The target is a putative prophage tail component from Edwardsiella, or possibly one domain of it. Its site consists mainly of two helical stretches, one near each end of the chain.

Target sequence: MALVKGMDRLEAVLRDLSDKAVPAAVRRASRKVAEAAMLRAAERVASKEKLPIDKVKRRMRLYTPRGGIAAYSKITVYRSAMPVINRGSPQLILGPRGRGHTGWRGSVLTAGGRSYPGSFLVYIPKYRHWQIMHRTAAAIAAKQRLMIDATREDMSGVLTQAFEMEKDNILSEMEDELGKQLTSQLKREMKR

Starting design, a 63-residue minibinder: DYKEDFKEFMEKLKKAKTRKEAAEALNEFIDKMKELGPPSDEAMELLREATKAAFRKAVKLSQ

Predicted complex (target, then binder):
Amino acid sequence: MALVKGMDRLEAVLRDLSDKAVPAAVRRASRKVAEAAMLRAAERVASKEKLPIDKVKRRMRLYTPRGGIAAYSKITVYRSAMPVINRGSPQLILGPRGRGHTGWRGSVLTAGGRSYPGSFLVYIPKYRHWQIMHRTAAAIAAKQRLMIDATREDMSGVLTQAFEMEKDNILSEMEDELGKQLTSQLKREMKR
Amino acid sequence: DYKEDFKEFMEKLKKAKTRKEAAEALNEFIDKMKELGPPSDEAMELLREATKAAFRKAVKLSQ
Repeated sequence: MALVKGMDRLEAVLRDLSDKAVPAAVRRASRKVAEAAMLRAAERVASKEKLPIDKVKRRMRLYTPRGGIAAYSKITVYRSAMPVINRGSPQLILGPRGRGHTGWRGSVLTAGGRSYPGSFLVYIPKYRHWQIMHRTAAAIAAKQRLMIDATREDMSGVLTQAFEMEKDNILSEMEDELGKQLTSQLKREMKR
Repeated sequence: DYKEDFKEFMEKLKKAKTRKEAAEALNEFIDKMKELGPPSDEAMELLREATKAAFRKAVKLSQ
């Protein structure tokens, strides 16, 4: 689970309960609640940013600590800038044709309905895939043609906000799910 | 009697001043229920309520 200020207190609670109560129940409850929260956060980001949900999910990873220690699940969120090709459906919208054979002036590359002026598609044979790239500011300043980099967008704010919106859901769901998992665990142990 | 054990748990939980004390109260209730053998559906519901109460108390003590 991504750690925000209020969630530090939840971690302390889960640690104390997993030390003293039935650790397996805490582990199972936290995993189930974290999986649901991660899915809902991913759906929220995918909808807001018009991204394929699988591309959002790749920025989220669920970690479950090893057994025998205070056990609860954590969600790690990767906040690095996202390659814009991940929006999918790259299209080149052609501008007016330039003179001679130099191609189309003012053409704009789009991905997922967003425009990226100055970006272009490059096939990368080593990795057998296409990438959306642009000339670096340094390349433009130095009048170099071939210094290019992947075009990326910041996703950190959107990802953080999505998990902030899950905070109250996580607390409410942990209360209910912990009750369910503890009763189920004892039923299994006592073989009713 | 599991109803009396639940009452004792709730009294101990009310007096708890730390998360550790809340967890210990729950552990004691769980241990007593295990000693009574297979619990009834009513006893399992009391366990569910005890667990929820201990969690709420532990969250409150973390603030």

All structures and binding outcomes here are computed, and none has been tested experimentally. Each round makes replacements in the incumbent, the best binder so far.

## Round 1

Problem: Binder Lys20, on helix 2, grazes target Asp16. Is the lysine 20 to glutamate variant predicted to bind worse than the incumbent?

Solution: Yes, far worse, and no reliable pose emerges. Losing the long, positive side chain may matter more than its slight contact suggests.

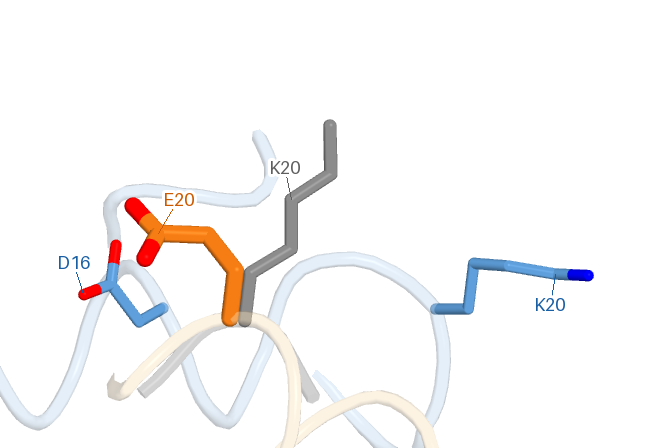
Lysine 20 to glutamate, with the old side chain gray, the new one orange, and target Asp16 and Lys20 blue. The close-ups each come from a single predicted structure, whose polar contacts are dashed; some don't hold up in repeat predictions, and the text doesn't count them.

## Round 2

Problem: Binder Arg19, on helix 2, lies against target Ala12 and Val13 and forms a salt bridge with Asp16. Would arginine 19 to tyrosine improve predicted binding?

Solution: No, it is a large setback. Tyr19 makes no lasting contact, although binder Lys52 gains a salt bridge to target Asp176. The position probably depends on arginine's charged, hydrogen-bonding tip.

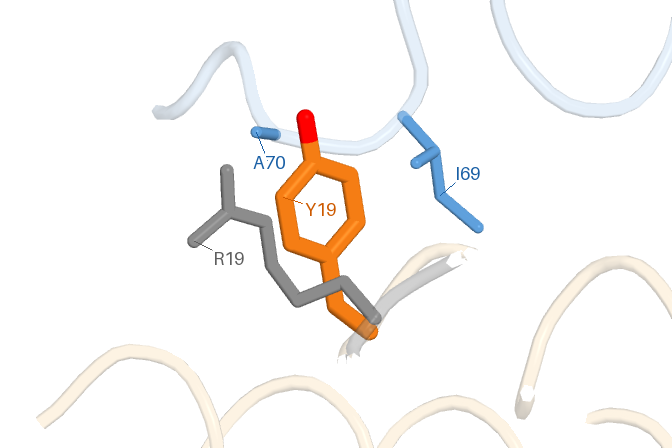
Arginine 19 to tyrosine, overlaid in the new pose, with target Ile69 and Ala70.

## Round 3

Problem: Binder Glu24 has no stable contact, Pro39 in the loop meets target Met190, and Val59 on helix 3 meets target Val13. Can we combine glutamate 24 to leucine, proline 39 to leucine and valine 59 to alanine without expecting to lose binding?

Solution: No, binding likely drops. Leu39 still meets target Met190, but Leu24 only brushes target Lys20, and Ala59 only brushes Arg9 and Val13. Binder Ser62 loses its backbone hydrogen bond to target Arg9, while binder Lys52 again pairs with target Asp176. A looser end of helix 3 may contribute.

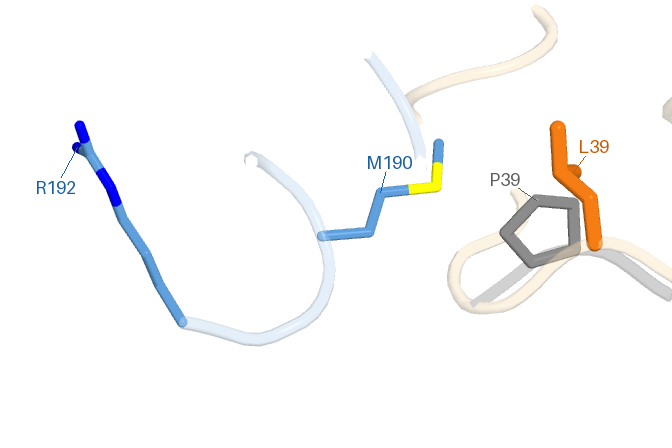
Proline 39 to leucine, with target Met190 and Arg192.

## Round 4

Problem: Binder Leu26 grazes target Ala21, Leu47 rests on target Leu182, Thr183 and Leu186, and Arg48 pairs with target Asp176 beside Gly179 and Lys180. What follows from leucine 26 to asparagine, leucine 47 to asparagine and arginine 48 to glutamate?

Solution: Predicted binding becomes much weaker, and the pose is uncertain. A polar amide against leucines and an acid near Asp176 are both plausible causes.

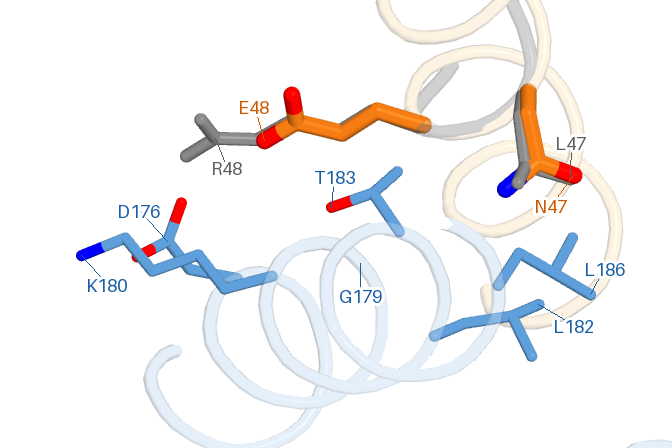
Arginine 48 to glutamate and leucine 47 to asparagine, overlaid on the earlier pose, with target Asp176, Leu182 and Leu186.

## Round 5

Problem: Binder Asp31, on helix 2, has no consistent target contact. Does aspartate 31 to lysine make the modelled binder less effective?

Solution: No, more effective, and this variant becomes the incumbent. Lys31 has no consistent contact either. Binder Lys20 now rests on target Asp16, and binder Asn27 loses its hydrogen bond to the backbone of target Ala21. These changes do not clearly explain the gain, though longer-range electrostatics might.

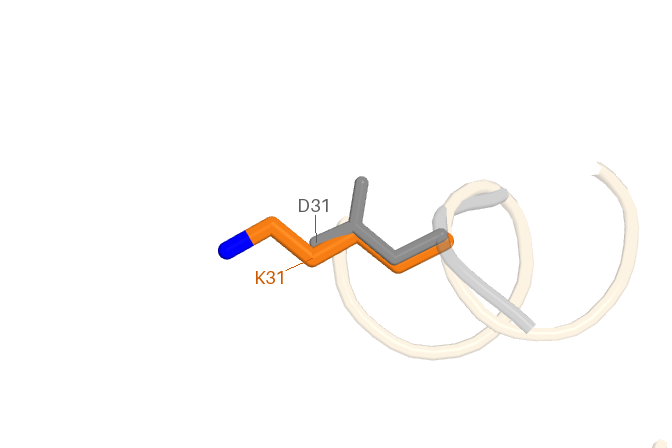
Aspartate 31 to lysine, with no target residue near enough to draw.

## Round 6

Problem: Binder Leu26, on helix 2, lightly touches target Leu17, Ala21 and Val22. How does leucine 26 to valine affect predicted binding strength?

Solution: It decreases sharply, leaving no dependable pose. Such light contacts explain little, but leucine's particular shape may help seat helix 2.

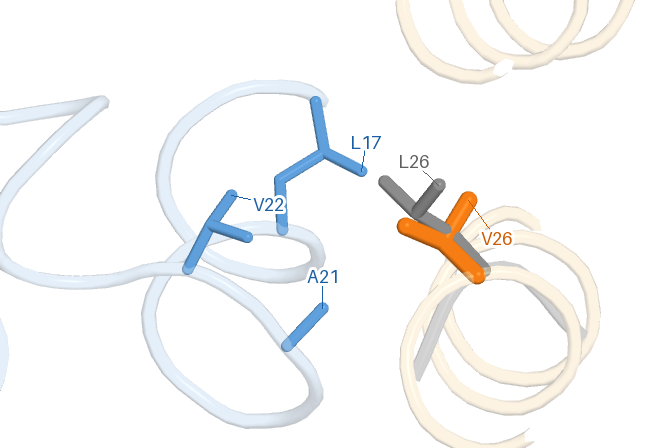
Leucine 26 to valine, overlaid on the earlier pose, with target Leu17, Ala21 and Val22.

## Round 7

Problem: Binder Asn27, on helix 2, lies against target Lys20 and Ala21 and hydrogen-bonds to that lysine's backbone. Is the asparagine 27 to isoleucine variant predicted to bind worse?

Solution: Yes, much worse, with no settled pose. Isoleucine gives up the hydrogen bond, and its shape, branched close to the backbone, may prevent packing that could compensate.

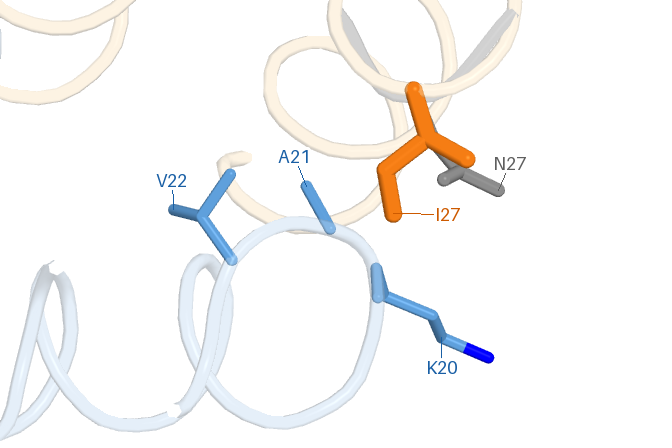
Asparagine 27 to isoleucine, overlaid on the earlier pose, with target Lys20, Ala21 and Val22.

## Round 8

Problem: Binder Leu26 still skims target Leu17, Ala21 and Val22. Would leucine 26 to tyrosine improve predicted binding?

Solution: No, it is a major setback. Tyr26 reaches target Leu182, but binder Arg19, Lys20 and Ala23 lose contact with target Ala12, Asp16 and Leu17, respectively. With valine also faring badly, the position seems to need a close fit in size and shape.

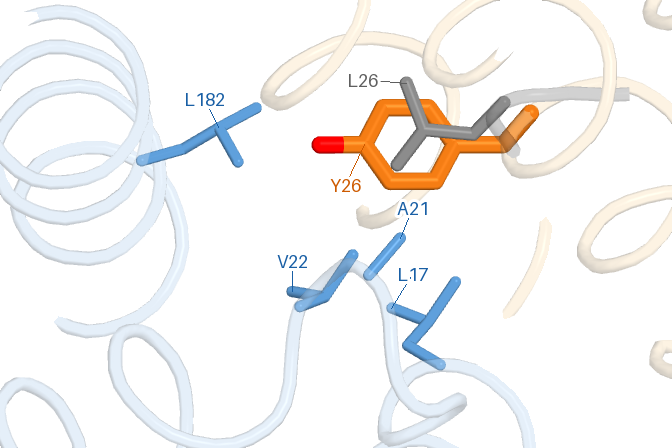
Leucine 26 to tyrosine, with target Leu17, Ala21, Val22 and Leu182.

## Round 9

Problem: Binder Asn27 bonds to the backbone of target Lys20. On helix 3, Thr51 covers target Leu178, Gly179 and Leu182, and Arg56 pairs with target Glu175. Can we combine asparagine 27 to aspartate, threonine 51 to isoleucine and arginine 56 to valine and expect binding to hold?

Solution: No, binding likely drops steeply, and the pose is unresolved. Valine cannot keep the salt bridge, and aspartate brings a charge that may be poorly accommodated, but their effects cannot be separated.

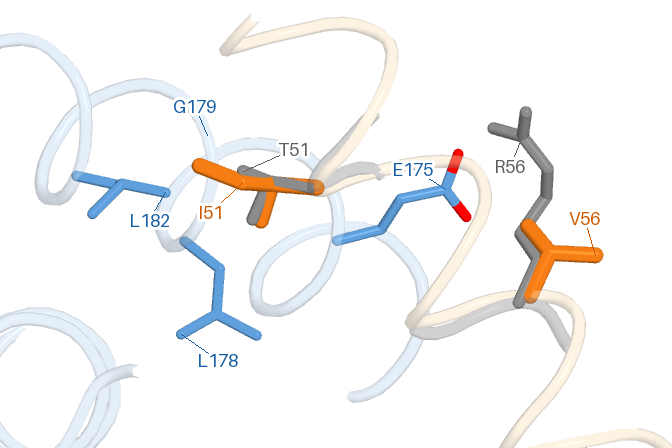
Threonine 51 to isoleucine and arginine 56 to valine, overlaid on the earlier pose, with target Glu175, Leu178 and Leu182.

## Round 10

Problem: Binder Asn27 and Thr51 sit as before, and Ala58, on helix 3, touches target Val13. What follows from asparagine 27 to leucine, threonine 51 to isoleucine and alanine 58 to valine?

Solution: Predicted binding becomes stronger, and all three replacements enter the incumbent. The pose shifts. Leu27 nestles against target Val13, Leu14, Asp16 and Leu17, Ile51 keeps threonine's partners, and Val58 meets target Gly6. Binder Arg19 leaves target Ala12, Val13 and Asp16 for Gly6 and a salt bridge with Asp8, near the like-charged Arg9. Better burial of nonpolar surface probably helps, though no single replacement can take the credit.

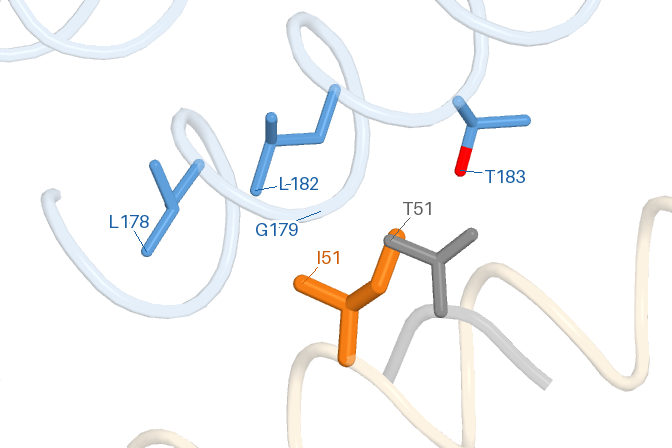
Threonine 51 to isoleucine, with target Leu178, Gly179, Leu182 and Thr183.

## Round 11

Problem: Binder Leu27 occupies its largely nonpolar patch, Arg48 lies on target Gly179 and Lys180, and Arg56 pairs with target Glu175. Do leucine 27 to glutamate, arginine 48 to aspartate and arginine 56 to tryptophan make the modelled binder less effective?

Solution: Yes, far less effective, with no convincing pose. Placing an acid among leucines and losing a salt bridge could each be costly.

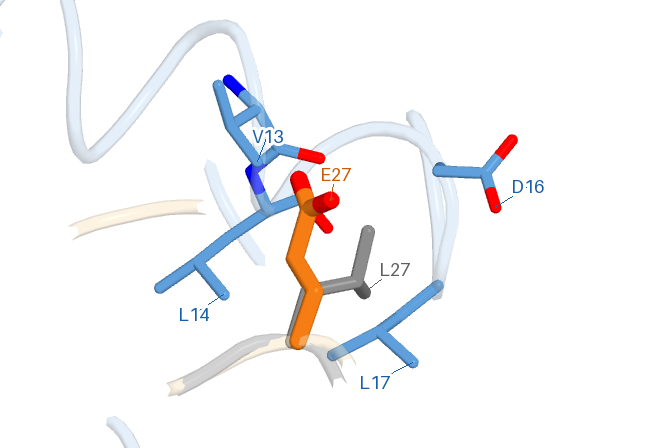
Leucine 27 to glutamate, overlaid on the earlier pose, with target Val13, Leu14, Asp16 and Leu17.

## Round 12

Problem: Binder Arg19 pairs with target Asp8 and hydrogen-bonds to the Gly6 backbone, Lys20 leans on target Arg9, and Glu24 grazes target Val13. How do arginine 19 to lysine, lysine 20 to leucine and glutamate 24 to methionine affect predicted binding strength?

Solution: It decreases greatly, and the binder cannot be placed reliably. Disrupting the polar contacts at this end of helix 2 may be responsible.

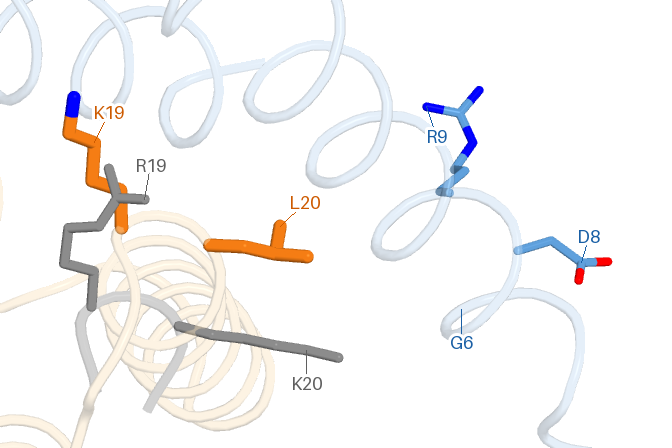
Arginine 19 to lysine and lysine 20 to leucine, with target Gly6, Asp8 and Arg9.

## Round 13

Problem: Binder Arg19 engages target Gly6, Asp8 and Arg9. Is arginine 19 to lysine, alone, predicted to bind worse than the incumbent?

Solution: Yes, far worse. Lys19 touches only target Arg9, losing both the salt bridge and the hydrogen bond. Charge alone is apparently insufficient: arginine's broad guanidinium group can engage several partners in a way neither lysine nor tyrosine matches.

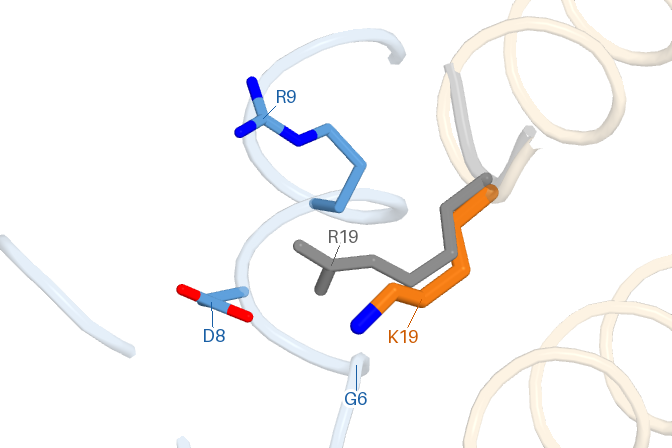
Arginine 19 to lysine, with target Gly6, Asp8 and Arg9.

## Round 14

Problem: Binder Arg48, on helix 3, rests on target Gly179 and Lys180. Would arginine 48 to lysine improve predicted binding?

Solution: No, it is a severe setback, and no clear pose remains. The charge is preserved, and the incumbent's contacts do not explain so large a loss.

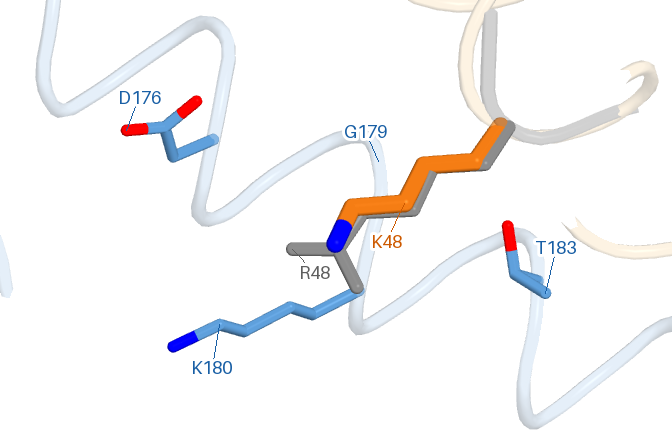
Arginine 48 to lysine, with target Asp176, Gly179, Lys180 and Thr183.

## Round 15

Problem: Binder Ala23 touches target Leu10 and Val13, Ile30 touches target Leu17 and Leu186, and Arg48 sits as before. Can we combine alanine 23 to lysine, isoleucine 30 to leucine and arginine 48 to glutamine without expecting a loss?

Solution: No, binding likely drops a long way. Lys23 leaves target Leu10 and pairs with Asp16, Leu30 keeps the same partners, and Gln48 adds target Thr183. Binder Met44 and Phe55 gain contacts, but binder Arg19 loses target Gly6 and Asp8, and binder Lys20 loses target Arg9. The longer side chain at 23 may displace this end of helix 2.

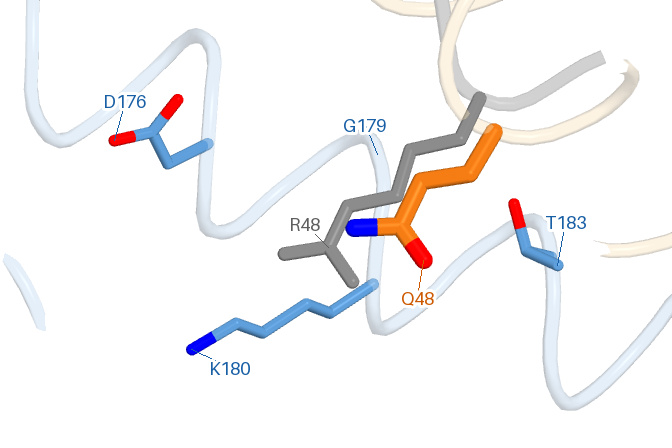
Arginine 48 to glutamine, with target Asp176, Gly179, Lys180 and Thr183.

## Round 16

Problem: On helix 2, binder Lys20 meets target Arg9, Ile30 meets target Leu17 and Leu186, and Lys34 brushes target Met190. What follows from lysine 20 to isoleucine, isoleucine 30 to valine and lysine 34 to aspartate?

Solution: Predicted binding becomes far weaker, without a trustworthy pose. Thinner packing at 30 or the loss of two positive charges could contribute.

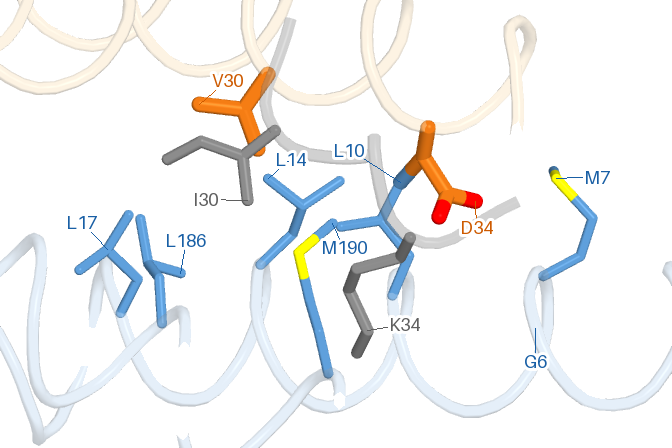
Isoleucine 30 to valine and lysine 34 to aspartate, with target Leu17, Leu186 and Met190.

## What this target wants

The best design comes from round 10 and carries Lys31, Leu27, Ile51 and Val58. It has a confidently modelled interface and is predicted to bind far better than the start.

Final sequence: DYKEDFKEFMEKLKKAKTRKEAAEALLEFIKKMKELGPPSDEAMELLREAIKAAFRKVVKLSQ

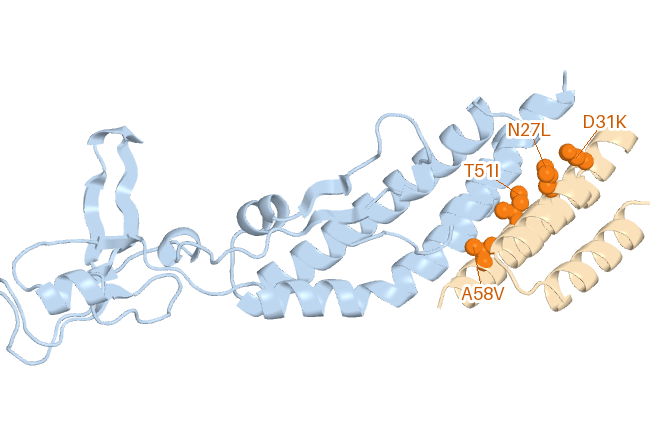
The final complex, with the target pale blue, the binder pale orange and the replaced side chains as orange spheres.

The predictions favor a well-fitted nonpolar center. On helix 2, binder Ala23, Leu26, Leu27 and Ile30 cover target Leu10, Val13, Leu14 and Leu17. On helix 3, binder Leu47, Ile51 and Phe55 cover target Met174, Leu178, Leu182 and Leu186.

Around this center, they favor positive residues facing the target's acids. Binder Arg19 pairs with target Asp8, Lys31 with Asp16 in the final pose, Lys52 with Asp176, and Arg56 with Glu175. Binder Lys20 and Arg48 also appear worth keeping.

The predictions argue against lysine in place of arginine at binder positions 19 and 48, valine or tyrosine at 26, glutamate at 20, and isoleucine at 27 in the starting pose. Polar or charged residues in the center also look unfavorable, though they appear only in combined replacements.